Start with a tyrosine. It sits near the end of a helix on YdaS, the antitoxin of a YdaST toxin-antitoxin system from an unclassified Sphingomonas, and it offers a binder both a flat aromatic ring and a polar hydroxyl. What should a small protein place against it, and against its neighbours? Every structure and every outcome discussed here is computed; nothing has been measured in a laboratory.

The target, YdaS: MGIEANLGTPLAEAVRKVGSQSAFARLVGKSQTSVYGLLRDNKPLWAESVLAVEAATGVSKEQLRPDIYRLAGDVSHQTVPANLRPVR

The starting binder, a 65-residue minibinder: SSEELVKEILRKFKLSPPLYEDGQEFIDGRDNKSEEEIIKIAKQLLIVYEDYMAKEAAAAAAAAQ

A model of the two together, with the target as the first chain:
Amino acid sequence: MGIEANLGTPLAEAVRKVGSQSAFARLVGKSQTSVYGLLRDNKPLWAESVLAVEAATGVSKEQLRPDIYRLAGDVSHQTVPANLRPVR
Amino acid sequence: SSEELVKEILRKFKLSPPLYEDGQEFIDGRDNKSEEEIIKIAKQLLIVYEDYMAKEAAAAAAAAQ
Repeated sequence: MGIEANLGTPLAEAVRKVGSQSAFARLVGKSQTSVYGLLRDNKPLWAESVLAVEAATGVSKEQLRPDIYRLAGDVSHQTVPANLRPVR
Repeated sequence: SSEELVKEILRKFKLSPPLYEDGQEFIDGRDNKSEEEIIKIAKQLLIVYEDYMAKEAAAAAAAAQ
């Protein structure tokens, strides 16, 4: 279990549900190193991977890429994940 | 065929802010992929693009009320 064990992001949840970064990478056709980079740098999941990851894990496309899928007028319904903003 | 899909991705994603970086990564990453793989990724990106456009149209309709 890698760094995804301690992250609260939807991507980390998806990686945990698949079982490993390597298994996740095979699911989406990317390298394990690329998956690690997204997790480490808190980067969004690739747009081309969102639907496959939702289908495999149940983590919704609205959670994985809210910028693409969450309706702008519906912001009052989501729980913003507690990815703490950096405290200065 | 892949060339046409690539042109379509470039045009559409450049004008779609949440997809701009995904489009650029697709374009920049083609050198390491077979034509079959490029077509597969491009088709998946276009599905996501159509979902985004549907969301934008719904948002515009709501704002016009």

The tyrosine is the target's Y69. Beside it lie greasy I68 and L71, and charged R65, D67 and R70. Further along the site come W46, A47, E48, L51 and K61. The binder meets this surface with its second and third helices. From helix 2, L19 rests on I68 and D22 pairs with R65; from helix 3, L45, V48, D51, Y52 and K55 cover the stretch from A47 to L71.

Take E25R and K55V together. On the binder, E25 only grazes the target's W46, while K55 lies against I68, Y69 and L71. Is the pair expected to be affinity-enhancing or affinity-reducing? Expected to be enhancing, by a plain margin, so this design becomes the parent. R25 now lies against W46, and V55 touches R70. One plausible reason is that removing lysine's positive charge beside R70 eases a repulsion, but the two mutations arrive together and neither can claim the gain.

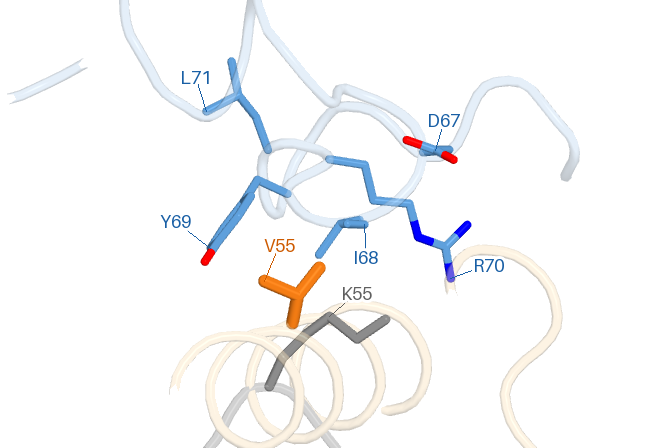
Close-up of K55V, with the old side chain gray, the new one orange, and the target's D67, I68, Y69, R70 and L71 blue. Each close-up shows one of several predicted models, with close polar atoms joined by dashes; only those that persist from model to model count as bonds in the text.

Next, four mutations on helix 3: L45V, I47K, E56I and A58G. In the parent, L45 covers A47 and E48, I47 grazes L51, E56 forms a salt bridge with R70, and A58 brushes A72. I'd welcome your opinion: does this set push the predicted affinity up or down? Down, and a long way, so the parent stays. V45 keeps E48 but loses A47, K47 still only grazes L51, I56 merely brushes L71, and G58 touches nothing steadily. Elsewhere Q44 loses E48, and V48 and D51 lose contacts with Y69. The missing charge pair with R70 may be part of the cost, though four changes at once hide the shares.

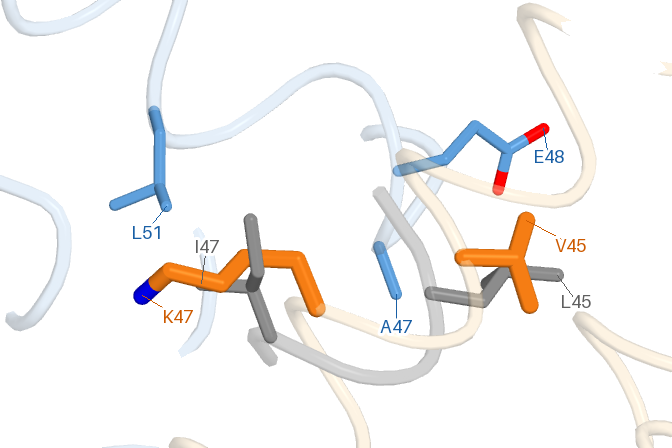
Close-up of L45V and I47K, with the target's A47, E48 and L51.

Now D22I with Q65F. D22 is busy: its side chain hydrogen-bonds to the backbone of A47 and forms a salt bridge with R65, although it also sits near the like-charged E48. Q65, at the binder's tail, touches nothing. A colleague asks me to check this one, so help me: is it predicted to be a better binder than the parent? No, a much poorer one, and the parent is kept. I22 rests on A47 and I68, but the whole pose shifts, and P18 and R25 lose their contacts. F65 still touches nothing. Isoleucine has no charge to offer R65, which probably matters.

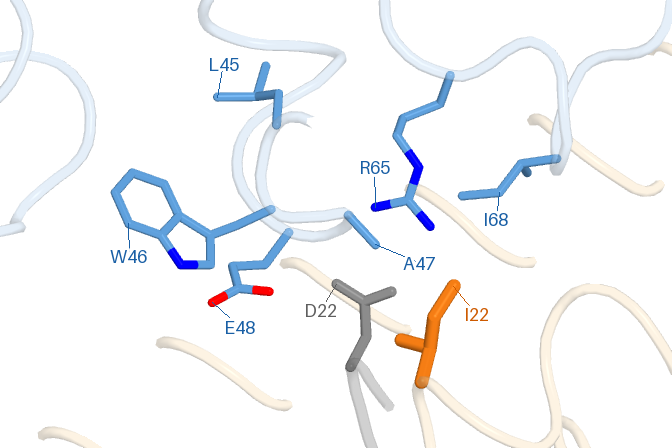
Close-up of D22I, with the target's L45, W46, A47, E48, R65 and I68.

Does a smaller greasy residue fare differently? Here is D22V, with I47V and D51E. You know D22's partners; I47 grazes L51, and D51 hydrogen-bonds to Y69 and lies against it. Sort the design into one of three bins: predicted stronger, weaker or unchanged. Weaker, plainly, and the parent remains. V22 touches A47 and I68, and V47 still grazes L51. E51 gains a salt bridge with K61 and contact with L51, but loses its hydrogen bond to Y69, though the backbone of V48 now makes one. The pose shifts again, and P18 and R25 again lose their contacts. Once more, R65 is left without its acidic partner, a likely part of the loss.

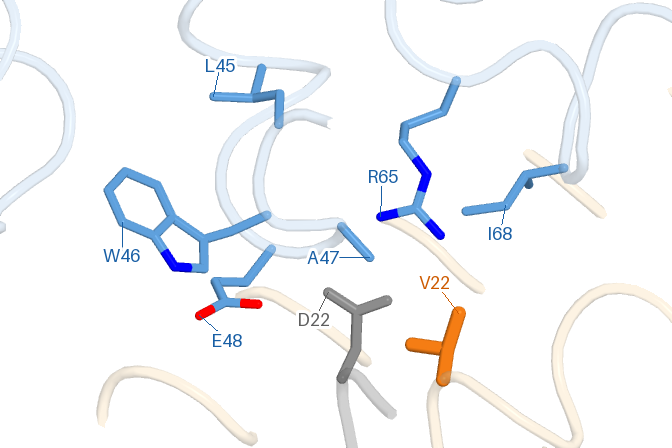
Close-up of D22V, with the target's L45, W46, A47, E48, R65 and I68.

Consider L19A and A63V. L19 rests on I68; A63 touches nothing. Is this expected to enhance affinity or reduce it? Expected to reduce it, severely, so the parent holds. A19 only brushes R65 and I68, V63 touches nothing, and V55 loses R70. Alanine probably offers too little greasy surface to cover I68.

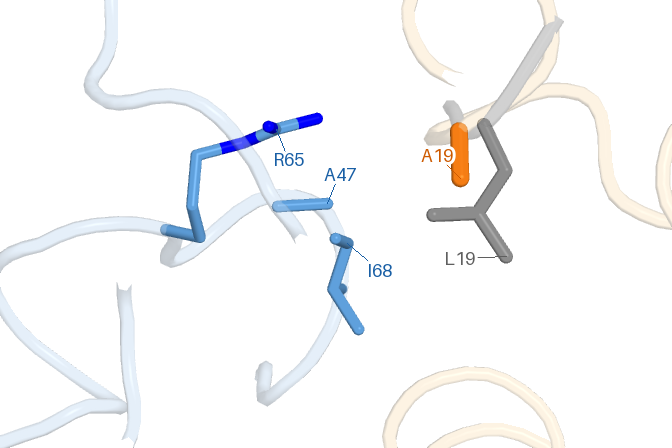
Close-up of L19A, with the target's A47, R65 and I68.

Four mutations now: P18A, K33Y, E37K and A59R. P18 hydrogen-bonds to R65 through its backbone and lies on D67. K33 and E37 touch nothing, and A59 just brushes R70 and V75. Up or down, would you say? Up, by a plain margin in the prediction, and this design is the new parent. A18 keeps both of P18's contacts and adds I68. Y33 hydrogen-bonds to the target's K30, and K37 to the backbone of the target's G29. R59 hydrogen-bonds to the backbone of P66, D67 and R70, while V55 loses R70. Arginine is long and can form several hydrogen bonds at once, which may help, but the credit stays shared among four.

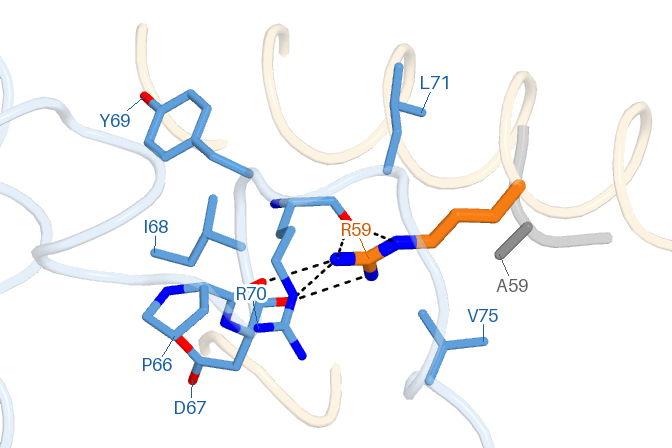
Close-up of A59R, with the target's P66, D67, I68, Y69, R70, L71 and V75.

Back to our tyrosine, with D51E and S16A. D51 hydrogen-bonds to Y69 and lies against it; S16 touches nothing. Is this design a better predicted binder than the parent? No, the two are on par, and the parent is retained. E51 keeps Y69 and adds a salt bridge with K61, A16 touches nothing, and V48 loses Y69. Glutamate carries the same charge on a longer arm, which likely explains the reach to K61. Why that brings no net gain, the contacts do not say.

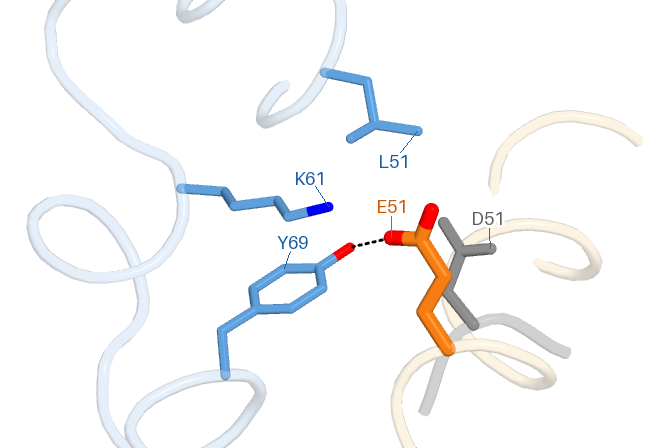
Close-up of D51E, with the target's L51, K61 and Y69.

What of A18N, K37Q, Y52E and A58L? A18 holds R65 through its backbone and touches D67 and I68. K37 bonds to the backbone of G29, Y52 lies on I68, and A58 brushes L71. Stronger, weaker or no change? Weaker, by a large predicted margin, and these mutations are dropped. N18 keeps the bond to R65 and adds one to the backbone of D67, but leaves I68. Q37 touches nothing, L58 now rests on L71, and V48 loses Y69. E52 still sits on I68, and a charged acid against a greasy residue is a poor match, a likely contributor among the four.

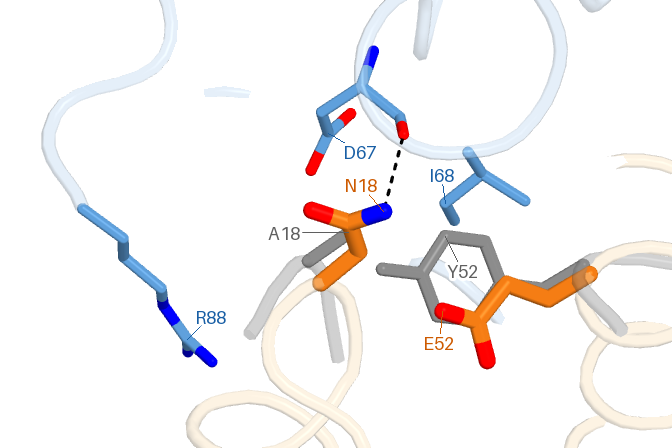
Close-up of A18N and Y52E, with the target's D67, I68 and R88.

Try R25Q, Y33F and Q44L. R25 lies on W46, Y33 hydrogen-bonds to K30, and Q44 rests on E48. Expected to enhance or to reduce? Neither; it comes out level, and the parent carries on. Q25 only grazes W46, F33 only brushes K30, L44 still rests on E48, and V48 loses Y69. Perhaps these polar contacts near the edge contribute little, or small gains and losses cancel.

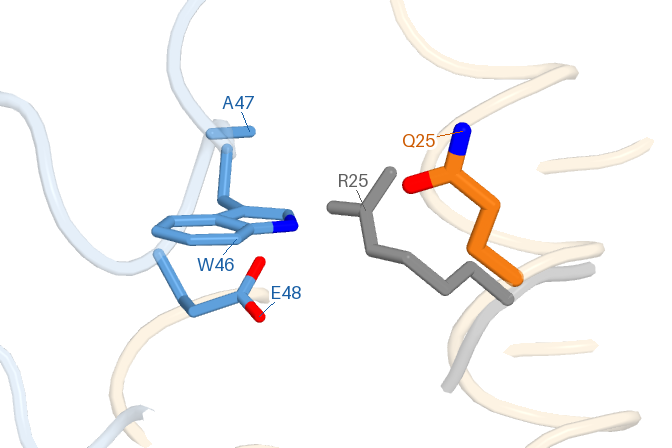
Close-up of R25Q, with the target's W46, A47 and E48.

D51E returns, this time with A58K. D51 holds Y69, and A58 brushes L71. Which way does the predicted affinity go? Neither direction, it seems, so the parent is unchanged. E51 keeps Y69, touches L51 and pairs with K61. K58 now lies against L71, while V48 loses Y69. Keeping the acid's charge at 51 probably preserves what matters there.

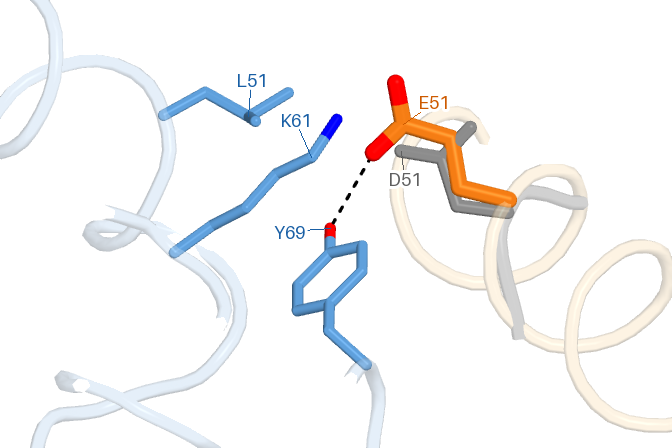
Close-up of D51E, with the target's L51, K61 and Y69.

L19A also returns, now beside I41L. L19 covers I68, and I41 rests on E48. Is it a better predicted binder than the parent? No, far poorer, and the parent stays. A19 only brushes R65 and has left I68, while L41 still rests on E48. K37 loses the backbone of G29, and R59 that of P66. The lost greasy cover over I68 is again the likeliest reason, since L41 keeps its contact.

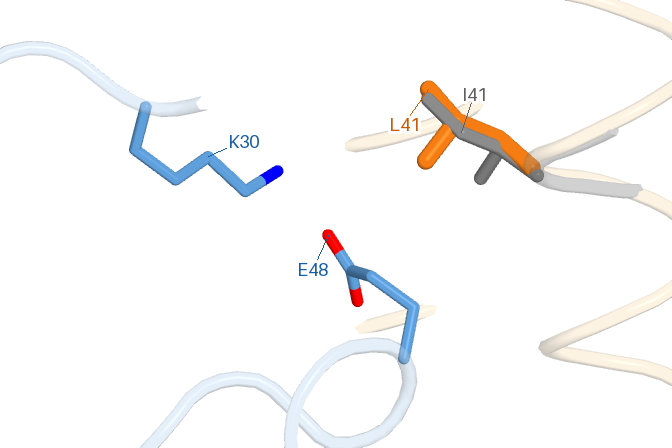
Close-up of I41L, with the old binder laid onto the new pose and the target's K30 and E48.

Now R25I, K37Y and R59W. R25 lies on W46, K37 bonds to the backbone of G29, and R59 to the backbone of P66, D67 and R70. Which bin? Weaker, by a wide predicted margin; the parent survives. The model settles on no trustworthy pose, so there are no new contacts to read. Isoleucine and tryptophan cannot replace arginine's several hydrogen bonds, which may contribute.

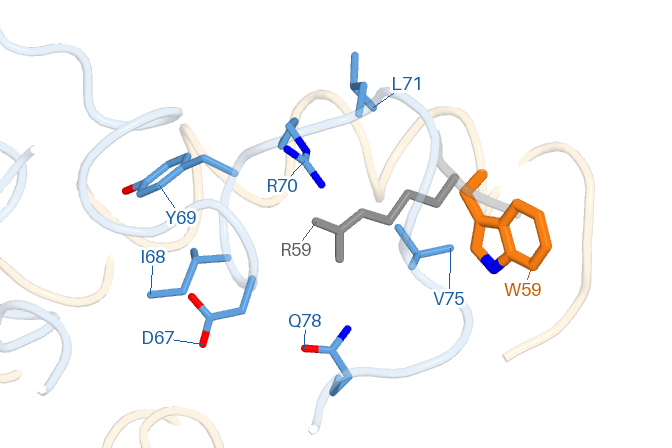
Close-up of R59W, with the variant laid onto the earlier design's pose and the target's D67, I68, Y69, R70, L71, V75 and Q78.

Here are L19E, L45V, Y52Q and R59L. L19 and Y52 both lie on I68, L45 covers A47 and E48, and R59 bonds to three backbone positions. Enhancing or reducing? Expected to be strongly reducing, so nothing is carried forward. Again the pose cannot be relied on. Putting a charge at 19 and a polar group at 52, both facing I68, plausibly hurts, but the four cannot be separated.

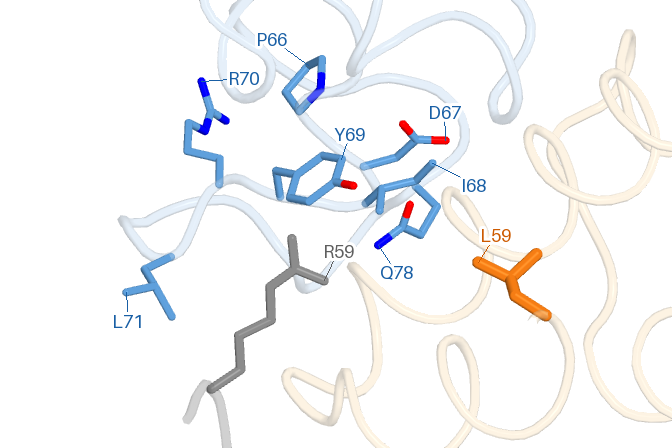
Close-up of R59L, with the variant laid onto the earlier design's pose and the target's P66, D67, I68, Y69, R70, L71 and Q78.

A18S, I41H, D51E and A58I come next. A18 touches D67 and I68 and holds R65 by its backbone; I41 rests on E48, D51 holds Y69, and A58 brushes L71. Up or down? Neither, by the prediction, and the parent stands. S18 keeps its contacts and adds a hydrogen bond to the backbone of D67. H41 bonds to the backbone of the target's G29, but K37 loses that same partner. E51 pairs with K61 and keeps Y69, I58 rests on L71, and V48 loses Y69. Serine is nearly as small as alanine, so it probably fits without disturbance.

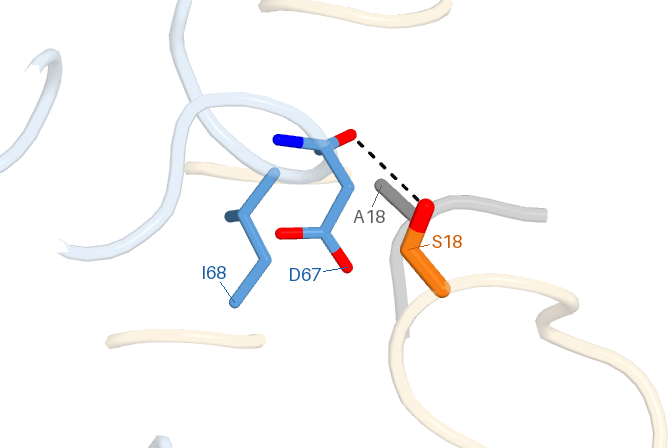
Close-up of A18S, with the target's D67 and I68.

And Y33D, K37L, L45V and A58Y? Y33 bonds to K30, K37 to the backbone of G29, L45 covers A47 and E48, and A58 brushes L71. Better than the parent? No, predicted far poorer, and the parent is kept. With no dependable pose, the contacts explain nothing; valine's smaller size at 45 is one possible factor among four.

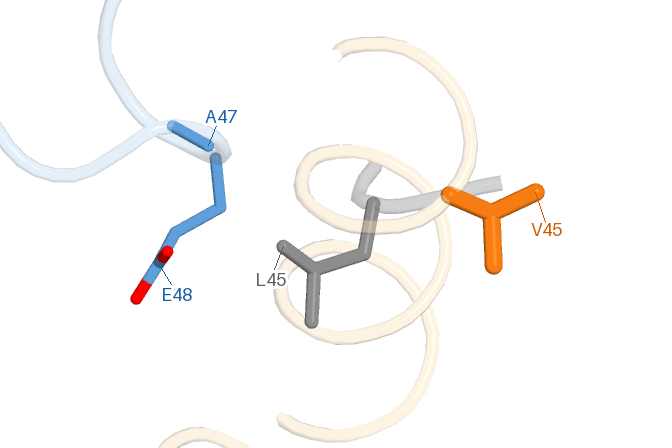
Close-up of L45V, with the variant laid onto the earlier design's pose and the target's A47 and E48.

Two prolines: R25P and V48P. R25 lies on W46; V48 touches A47, I68 and Y69. Your bin? Weaker, very much so in the prediction, and the parent remains. No reliable pose emerges. Proline generally disrupts the middle of a helix, and both positions are in helices, so the binder's own shape may suffer.

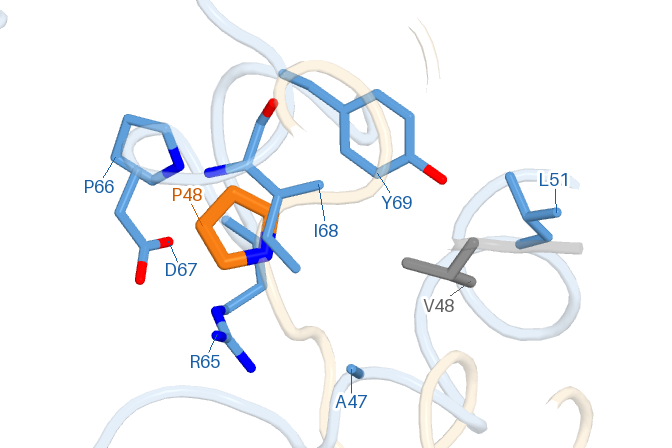
Close-up of V48P, with the variant laid onto the earlier design's pose and the target's A47, L51, R65, P66, D67, I68 and Y69.

Finally, D51E with two mutations on the binder's helix 2, G29N and R30Y. D51 holds Y69; the binder's own G29 and R30 touch nothing. Enhancing or reducing? Expected to be enhancing, by a plain margin, so this design replaces the parent. E51 keeps Y69, touches L51 and pairs with K61. N29 and Y30 still touch nothing, and V48 loses Y69. The contacts do not explain the gain: E51 makes much the same ones in designs that only draw level. Perhaps 29 and 30 steady the binder itself.

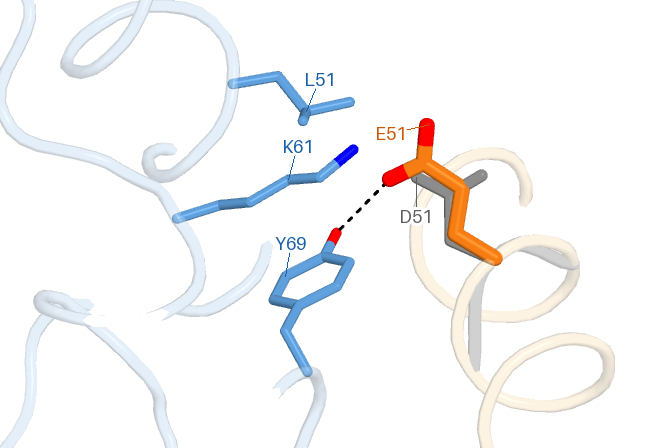
Close-up of D51E, with the old binder laid onto the new pose and the target's L51, K61 and Y69.

That last design is the best of all, and it is predicted to be far better than the start.

The final binder: SSEELVKEILRKFKLSPALYEDGQRFIDNYDNYSEEKIIKIAKQLLIVYEEYMAVEAARAAAAAQ

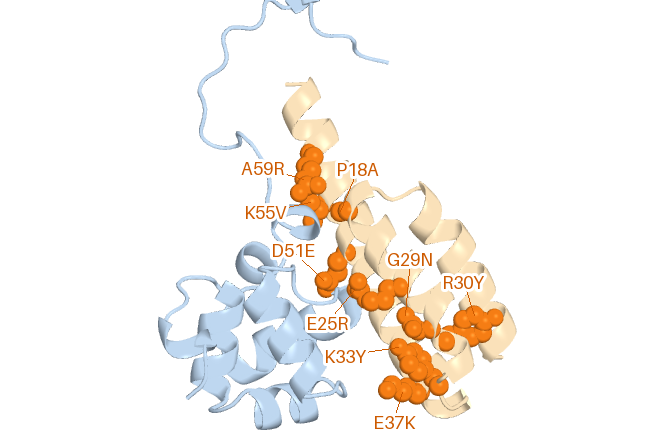
The whole final complex, with the target pale blue, the binder pale orange, and the side chains that differ from the start shown as orange spheres.

So what does this target want? The predictions favor a greasy, full-sized side chain at 19 to cover I68; alanine there goes with heavy losses twice. They favor an acid at 22, facing R65 and the backbone of A47, since isoleucine and valine both accompany losses. At 51 an acid suits Y69, and glutamate also reaches K61, though its own benefit is unproven. Position 18 does well with something small, alanine or serine, while its backbone holds R65.

Other lessons are softer, because mutations came together. Arginine at 59 appears in a gain, tryptophan and leucine in losses, so a long hydrogen-bonding side chain looks sensible beside the backbone of P66, D67 and R70. Keep leucine at 45 and tyrosine at 52: the replacements tried appear only in weaker designs. Valine at 55 comes with a gain. Positions 25, 41 and 44 look more forgiving, as glutamine, histidine and leucine there, respectively, can leave the prediction level. Above all, avoid charge against I68, greasy residues opposite R65, and proline within the binding helices.